Mutating a nanobody against the GTPase HflX

Target, from the 50S ribosomal subunit-associated GTPase HflX of Micromonospora (possibly a single domain): MLAGVDVALVGLFSAKDKEFGRKLDLLAASVEARGGHVVSRHVQRRGVSSGGVDKMATPFSRRTLLSPGKAREVADACRACGVGVAIFANPLTDHQRAVLNDMFGCLVISGEDLR

Starting nanobody: QVQLQESGGGLVQPGGSLRLSCAASGFTFSDAIMRWYRQAPGEEREFVAFINPSSRSTNYADSVKGRFTISRDNGKNTLYLQMNSLKPEDTAVYFCVAQNIEMLASWGQGTQVTVSS

Residues are numbered sequentially along each chain, without an antibody numbering scheme. The site includes the target's N-terminus, loops around Gly82 and Gly105, strand residue Leu107, and helix residues Arg97, Asp102 and Asp113. All three nanobody CDR loops and part of the framework contact it. Every structure and binding effect here is computed, and nothing has been measured. Each trial mutates the parent sequence, the best nanobody up to that point.

Trial 1. R35H changes a CDR1 arginine that hydrogen-bonds to the backbone of target Val83, and I101V shortens a CDR3 isoleucine lying against target Arg97 and Asp113. The variant underperforms badly in silico. It has no reliable placement on the target, and either shortened side chain could be responsible.

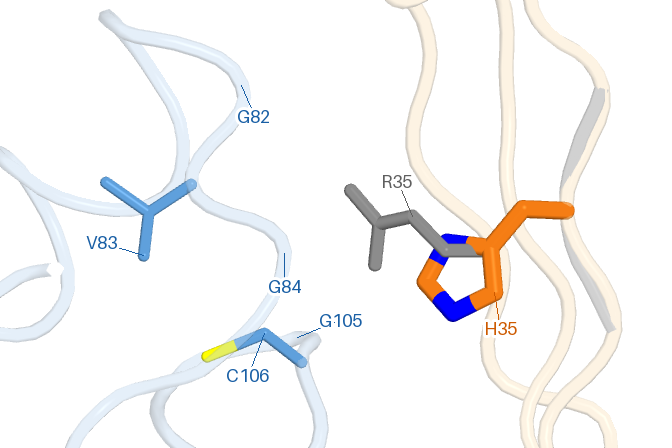
R35H near target Gly82, Val83 and Gly105, with the old side chain gray, the new one orange and target residues blue. Only one of the repeated predictions is pictured each time, with dashes for its possible hydrogen bonds; the text goes by what most predictions agree on, which may be fewer bonds.

Trial 2. F50E replaces a CDR2 ring resting on target Gly105 and Cys106, while L104F enlarges a CDR3 residue touching target Leu2. The result is a large predicted loss. No dependable complex emerges. A charge on a formerly nonpolar contact could be costly, as could crowding near Leu2.

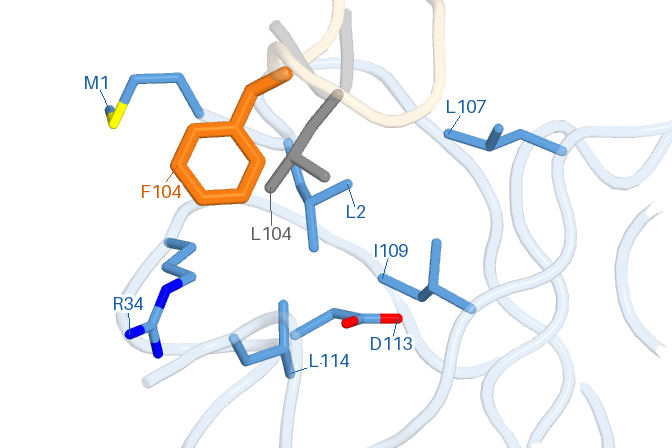
L104F with target Met1, Leu2 and Leu114.

Trial 3. Q99E and I101R put two charges into CDR3. Gln99 hydrogen-bonds to the backbone of target Gly84 and touches target Leu107, while Ile101 meets target Arg97 and Asp113. The predicted effect is strongly negative, and the binding geometry is uncertain. Glutamate cannot donate a hydrogen bond as glutamine does, and the new arginine may be repelled by Arg97.

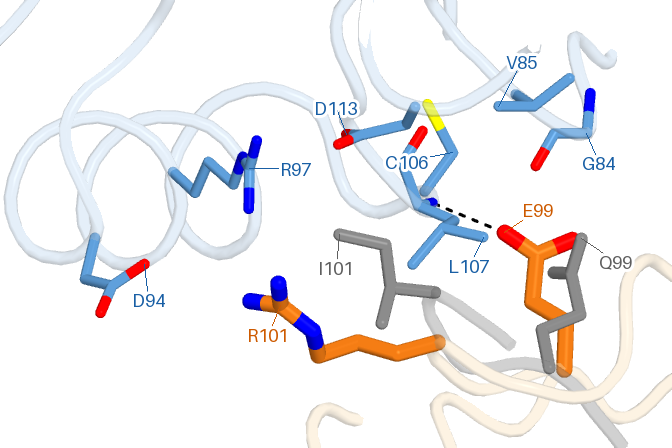
Q99E and I101R with target Gly84, Arg97, Leu107 and Asp113.

Trial 4. R35H alone alters the side chain bonded to the backbone of target Val83. This is a far poorer predicted binder, with no well-defined pose. The mutation is therefore sufficient to harm this parent, perhaps because histidine falls short of Val83 and the surrounding contacts cannot compensate.

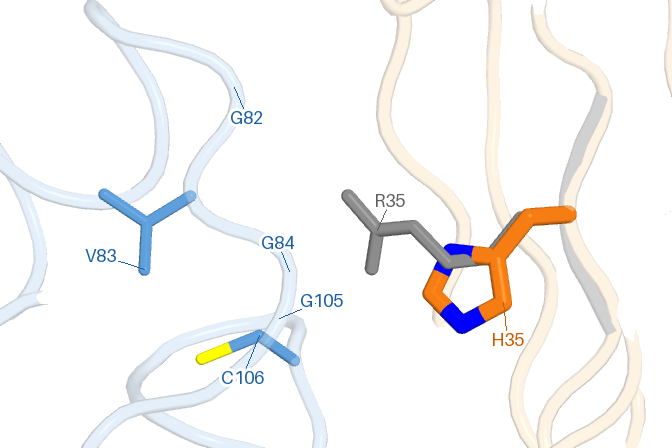
R35H beside target Val83, Gly84 and Cys106.

Trial 5. N59D in CDR2 and N100I in CDR3 replace asparagines that only graze target Arg79 and Leu107, respectively. The pair underperforms severely in silico and cannot be placed with confidence. Such light contacts do not explain the loss, particularly as aspartate might be expected to suit a nearby arginine.

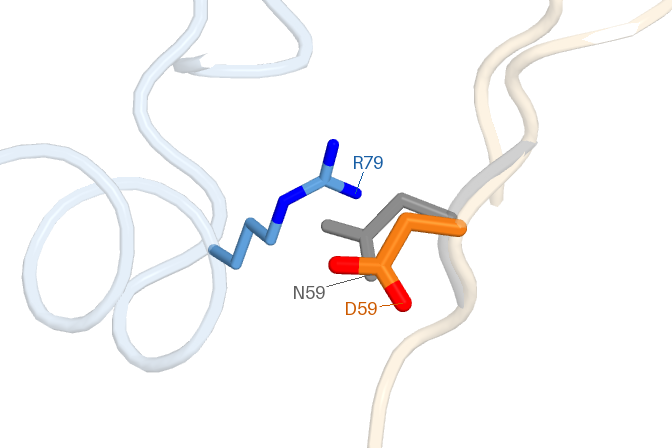
N59D and target Arg79.

Trial 6. Q99F exchanges the amide contacting target Gly84 and Leu107 for an aromatic ring, and E102K reverses the charge of a CDR3 residue with no lasting target contact. The variant outperforms the parent sequence in silico and replaces it. Phe99 lies against target Val5, Gly84, Val85 and Leu107, while Lys102 still has no stable partner. Nanobody Ile33 gains target Asn101 and Cys106, Ile101 gains target Ile109, and Phe50 loses Cys106. Covering the hydrophobic patch plausibly outweighs the lost hydrogen bond, although the charge reversal may contribute.

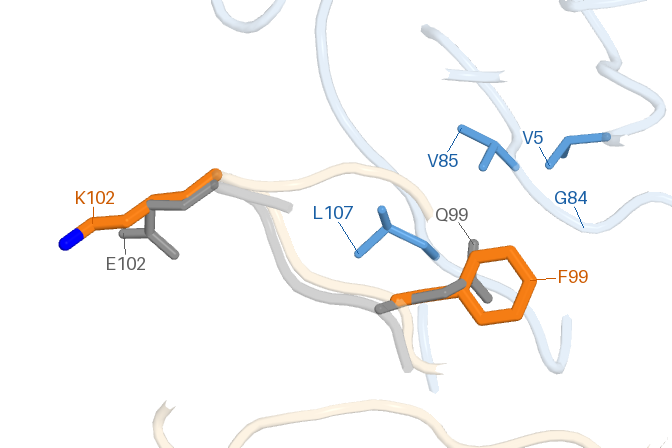
Q99F and E102K, with target Val5, Gly84, Val85 and Leu107.

Trial 7. I101D makes an acid of the residue touching target Arg97, Ile109 and Asp113, and L104M replaces the leucine on target Met1 and Leu2. A large predicted loss follows, leaving no trustworthy pose. Aspartate seems ill suited to Ile109 and Asp113, but methionine cannot be cleared.

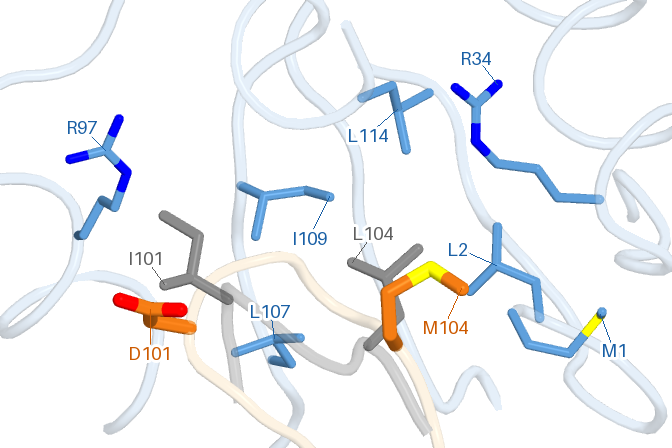
I101D and L104M with target Met1, Leu2, Arg97 and Ile109.

Trial 8. I101V alone removes one carbon from the side chain meeting target Arg97, Ile109 and Asp113. Predicted binding is essentially unchanged, and the parent sequence stays. Valine keeps only the Asp113 contact, which suggests that the other two matter little in this background.

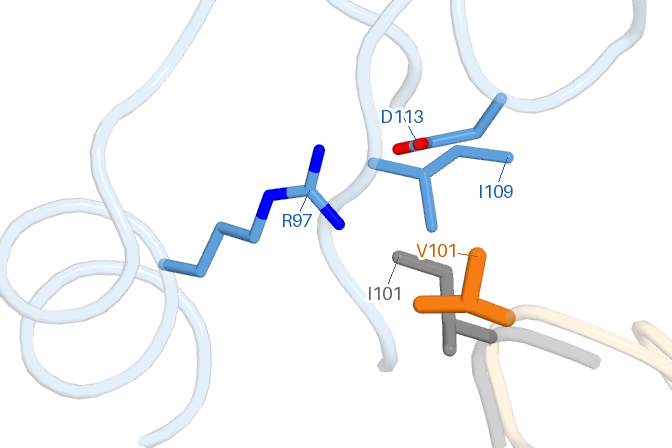
I101V with target Arg97, Ile109 and Asp113.

Trial 9. F99Q restores glutamine in place of the ring on target Val5, Gly84, Val85 and Leu107, and N100S shortens the residue brushing Leu107. The predicted effect is negative. Gln99 recovers its bond to Gly84 and still touches Leu107, but gives up both valines, while Ser100 remains peripheral. Nanobody Ile33 loses target Cys106, and Ile101 loses target Ile109. Because Lys102 is retained, this points toward the ring as the useful change in trial 6, though N100S prevents a clean test.

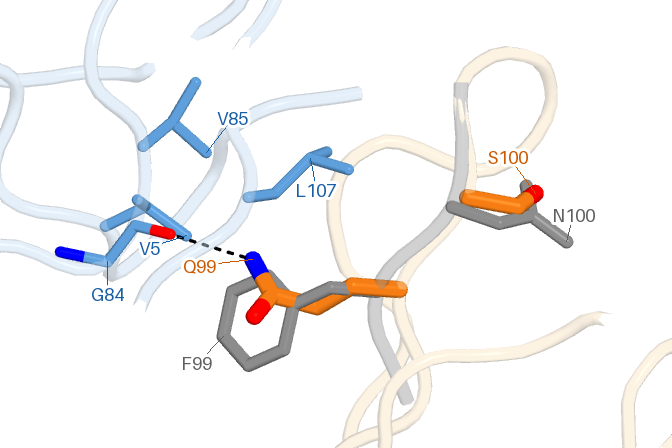
F99Q and N100S with target Val5, Gly84, Val85 and Leu107.

Trial 10. P53S replaces a CDR2 proline that makes no persistent contact with the target. The variant is a better predicted binder and becomes the parent sequence. Ser53 makes no lasting contact either, and nanobody Ile33 loses target Cys106, so the contacts do not account for the gain. Removing proline's backbone constraint may let the loop settle more favorably.

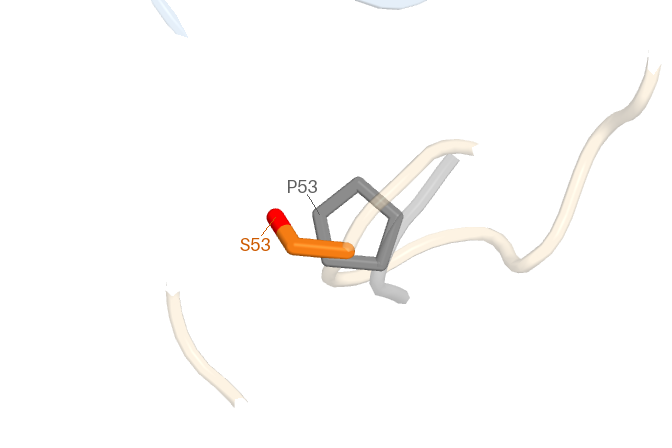
P53S, with no target residue close enough to be drawn.

Trial 11. N59E places an acid at the position skimming target Arg79, and A105F enlarges a CDR3 alanine whose backbone hydrogen-bonds to that of target Met1. In silico, the variant underperforms by a wide margin and finds no convincing pose. One possibility is that the ring crowds the backbone pairing.

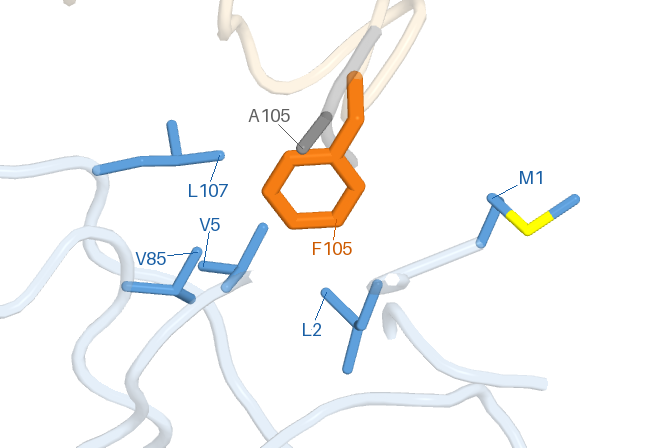
A105F with target Met1, Leu2 and Val5.

Trial 12. R35Y replaces an arginine that now bonds to the backbones of target Gly82, Val83 and Gly105 and touches Cys106. F99L reduces the side chain on the patch around target Val85. The predicted loss is large, and the complex is poorly defined. Tyrosine may be too bulky between the target loops, or leucine may cover the patch less fully.

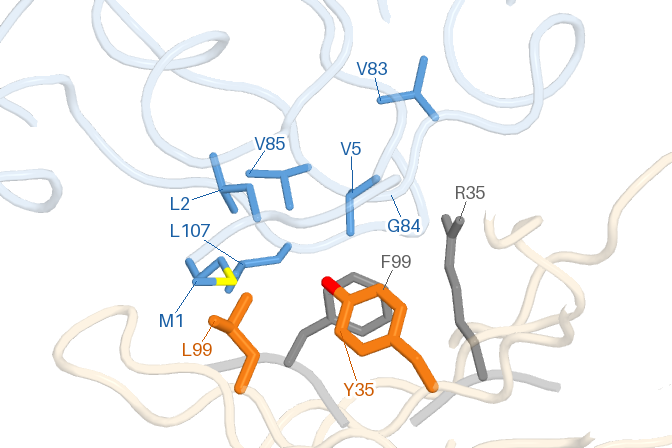
R35Y and F99L with target Val5, Val83, Val85 and Leu107.

Trial 13. N59L makes the marginal contact with target Arg79 nonpolar, and A105P alters the residue paired with the backbone of target Met1. The outcome is a much poorer predicted binder without a reliable pose. Proline lacks an amide hydrogen and could disrupt the pairing. However, all three variants at position 59 fare badly, each with a second mutation, so Asn59 itself may matter.

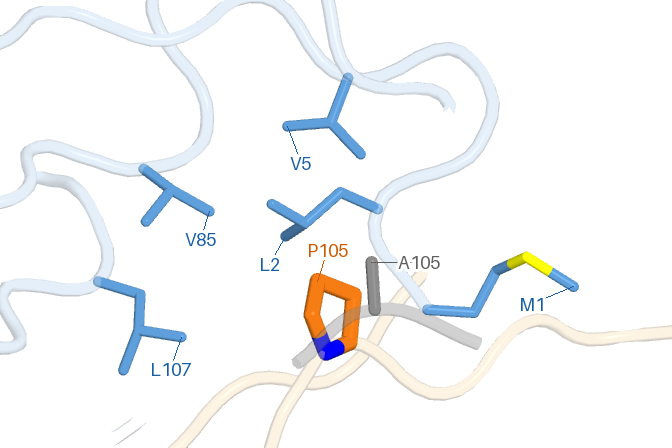
A105P with target Met1, Leu2 and Val5.

Trial 14. I33N and R35N put amides into CDR1, where Ile33 touches target Asn101 and Leu107, and Arg35 engages the target's Gly82 and Gly105 loops. The variant underperforms in silico. Asn33 hydrogen-bonds to Asn101 but leaves Leu107, and Asn35 has no steady partner. In CDR2, Ser55 loses its bond to target Asp102, while Ser57 bonds to Asp102 and target Arg79, and Thr58 to Arg79. These new bonds apparently do not repay the lost CDR1 contacts.

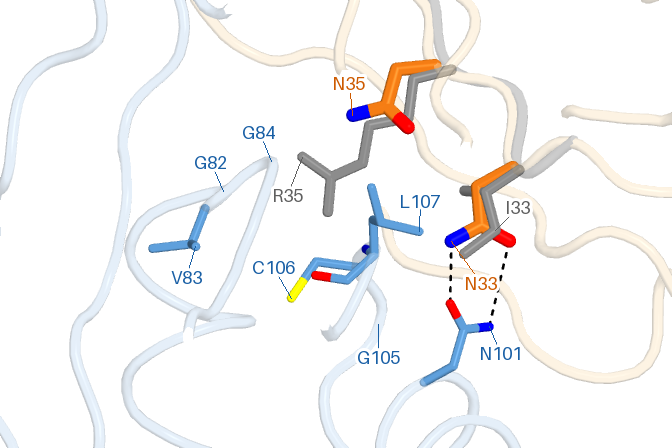
I33N and R35N with target Val83, Asn101, Gly105 and Leu107.

Trial 15. N52K replaces a CDR2 asparagine hydrogen-bonded to target Asp102, and M103I changes a CDR3 residue whose backbone bonds to target Met1. The predicted effect is sharply negative. Lys52 forms a salt bridge with Asp102, and nanobody Ile33 regains target Cys106, but Ile103 scarcely reaches Met1. Nanobody Phe47 also loses target Gly82, and Ser55 loses Asp102. The salt bridge seems a poor exchange for these contacts, whichever mutation disturbs them.

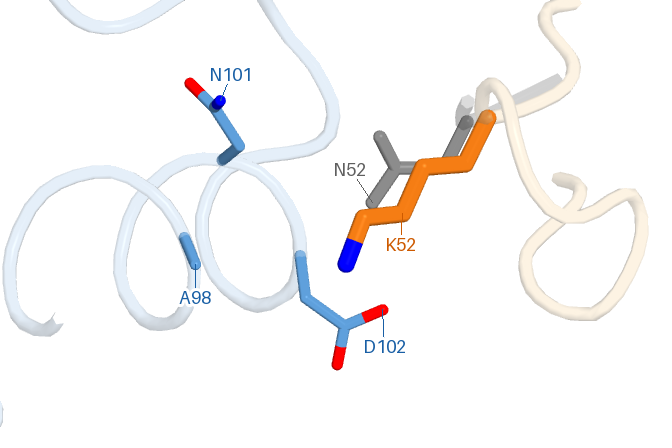
N52K with target Ala98, Asn101 and Asp102.

Trial 16. F99N removes the ring from target Val5, Gly84, Val85 and Leu107, and L104G removes the side chain from target Met1, Leu2 and Leu114. This brings a steep predicted loss, with no credible arrangement of the complex. Stripping two hydrophobic contacts at once is the likely cause.

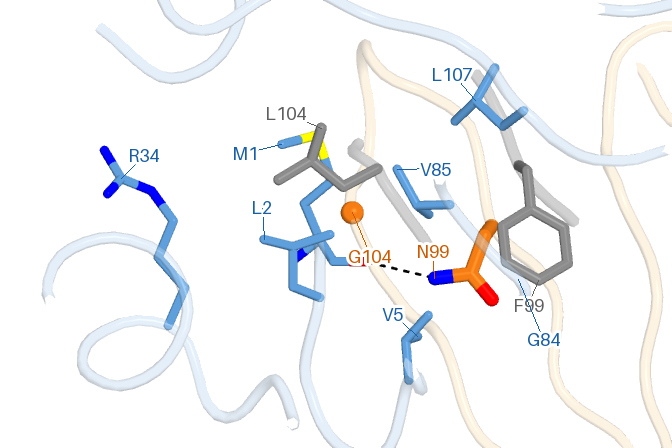
F99N and L104G with target Met1, Leu2, Val85 and Leu107.

Trial 17. R35H replaces the arginine contacting target Gly82, Val83, Gly105 and Cys106, and S55G removes a CDR2 hydroxyl bonded to target Asp102. The variant outperforms the parent sequence in silico and is carried forward. His35 keeps the Gly105 backbone bond and the Cys106 contact, while Gly55 has no stable partner. Nanobody Ile33 regains Cys106, and Asn52 and Ser57 press against Asp102. The contrast with trial 4 shows that context matters: Phe99 or a more flexible CDR2 may now support a pose that suits histidine. Neither new mutation can be credited alone.

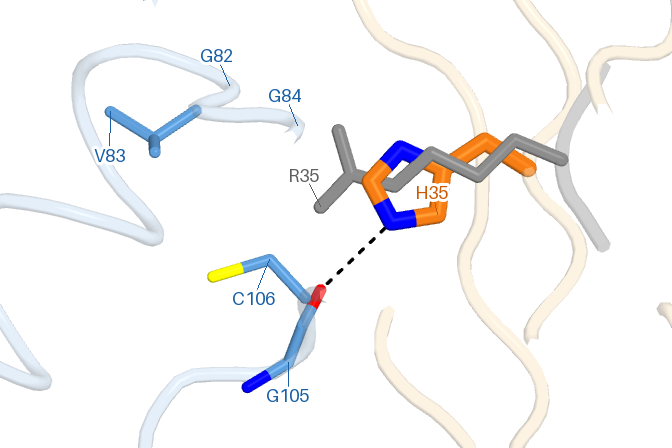
R35H with target Gly82, Val83, Gly105 and Cys106.

The best design overall carries R35H, P53S, S55G, Q99F and E102K. It is a far better predicted binder than the starting nanobody, and its interface is modelled with confidence.

Final nanobody: QVQLQESGGGLVQPGGSLRLSCAASGFTFSDAIMHWYRQAPGEEREFVAFINSSGRSTNYADSVKGRFTISRDNGKNTLYLQMNSLKPEDTAVYFCVAFNIKMLASWGQGTQVTVSS

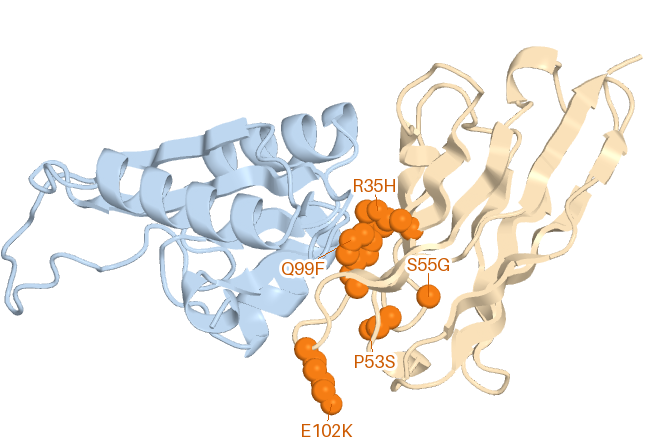
The final complex, with the target pale blue, the nanobody pale orange and the mutated side chains as orange spheres.

The predictions favor a hydrophobic center on this target: an aromatic ring at nanobody position 99 over target Val5, Val85 and Leu107, supported by nonpolar residues at 33 and 104. Position 101 accepts isoleucine or valine. At the target's N-terminus, they favor preserving the backbone bonds from nanobody Met103 and Ala105 to Met1, with framework Trp107 against target Gly4 and Val5.

The target's exposed loop backbone appears to want a hydrogen-bonding side chain at nanobody position 35, either arginine or, in the final background, histidine. Nanobody Phe47 and Phe50 cover target Gly82 and Gly105. In CDR2, the predictions favor keeping Asn52 at target Asp102 and Asn59 at target Arg79, with serine at 53.

They disfavor variants with new charges at nanobody positions 50, 52, 59, 99 or 101, a ring or proline at 105, or lost hydrophobic bulk at 99 and 104. These cautions come from paired mutations, so they apply less certainly to any single change.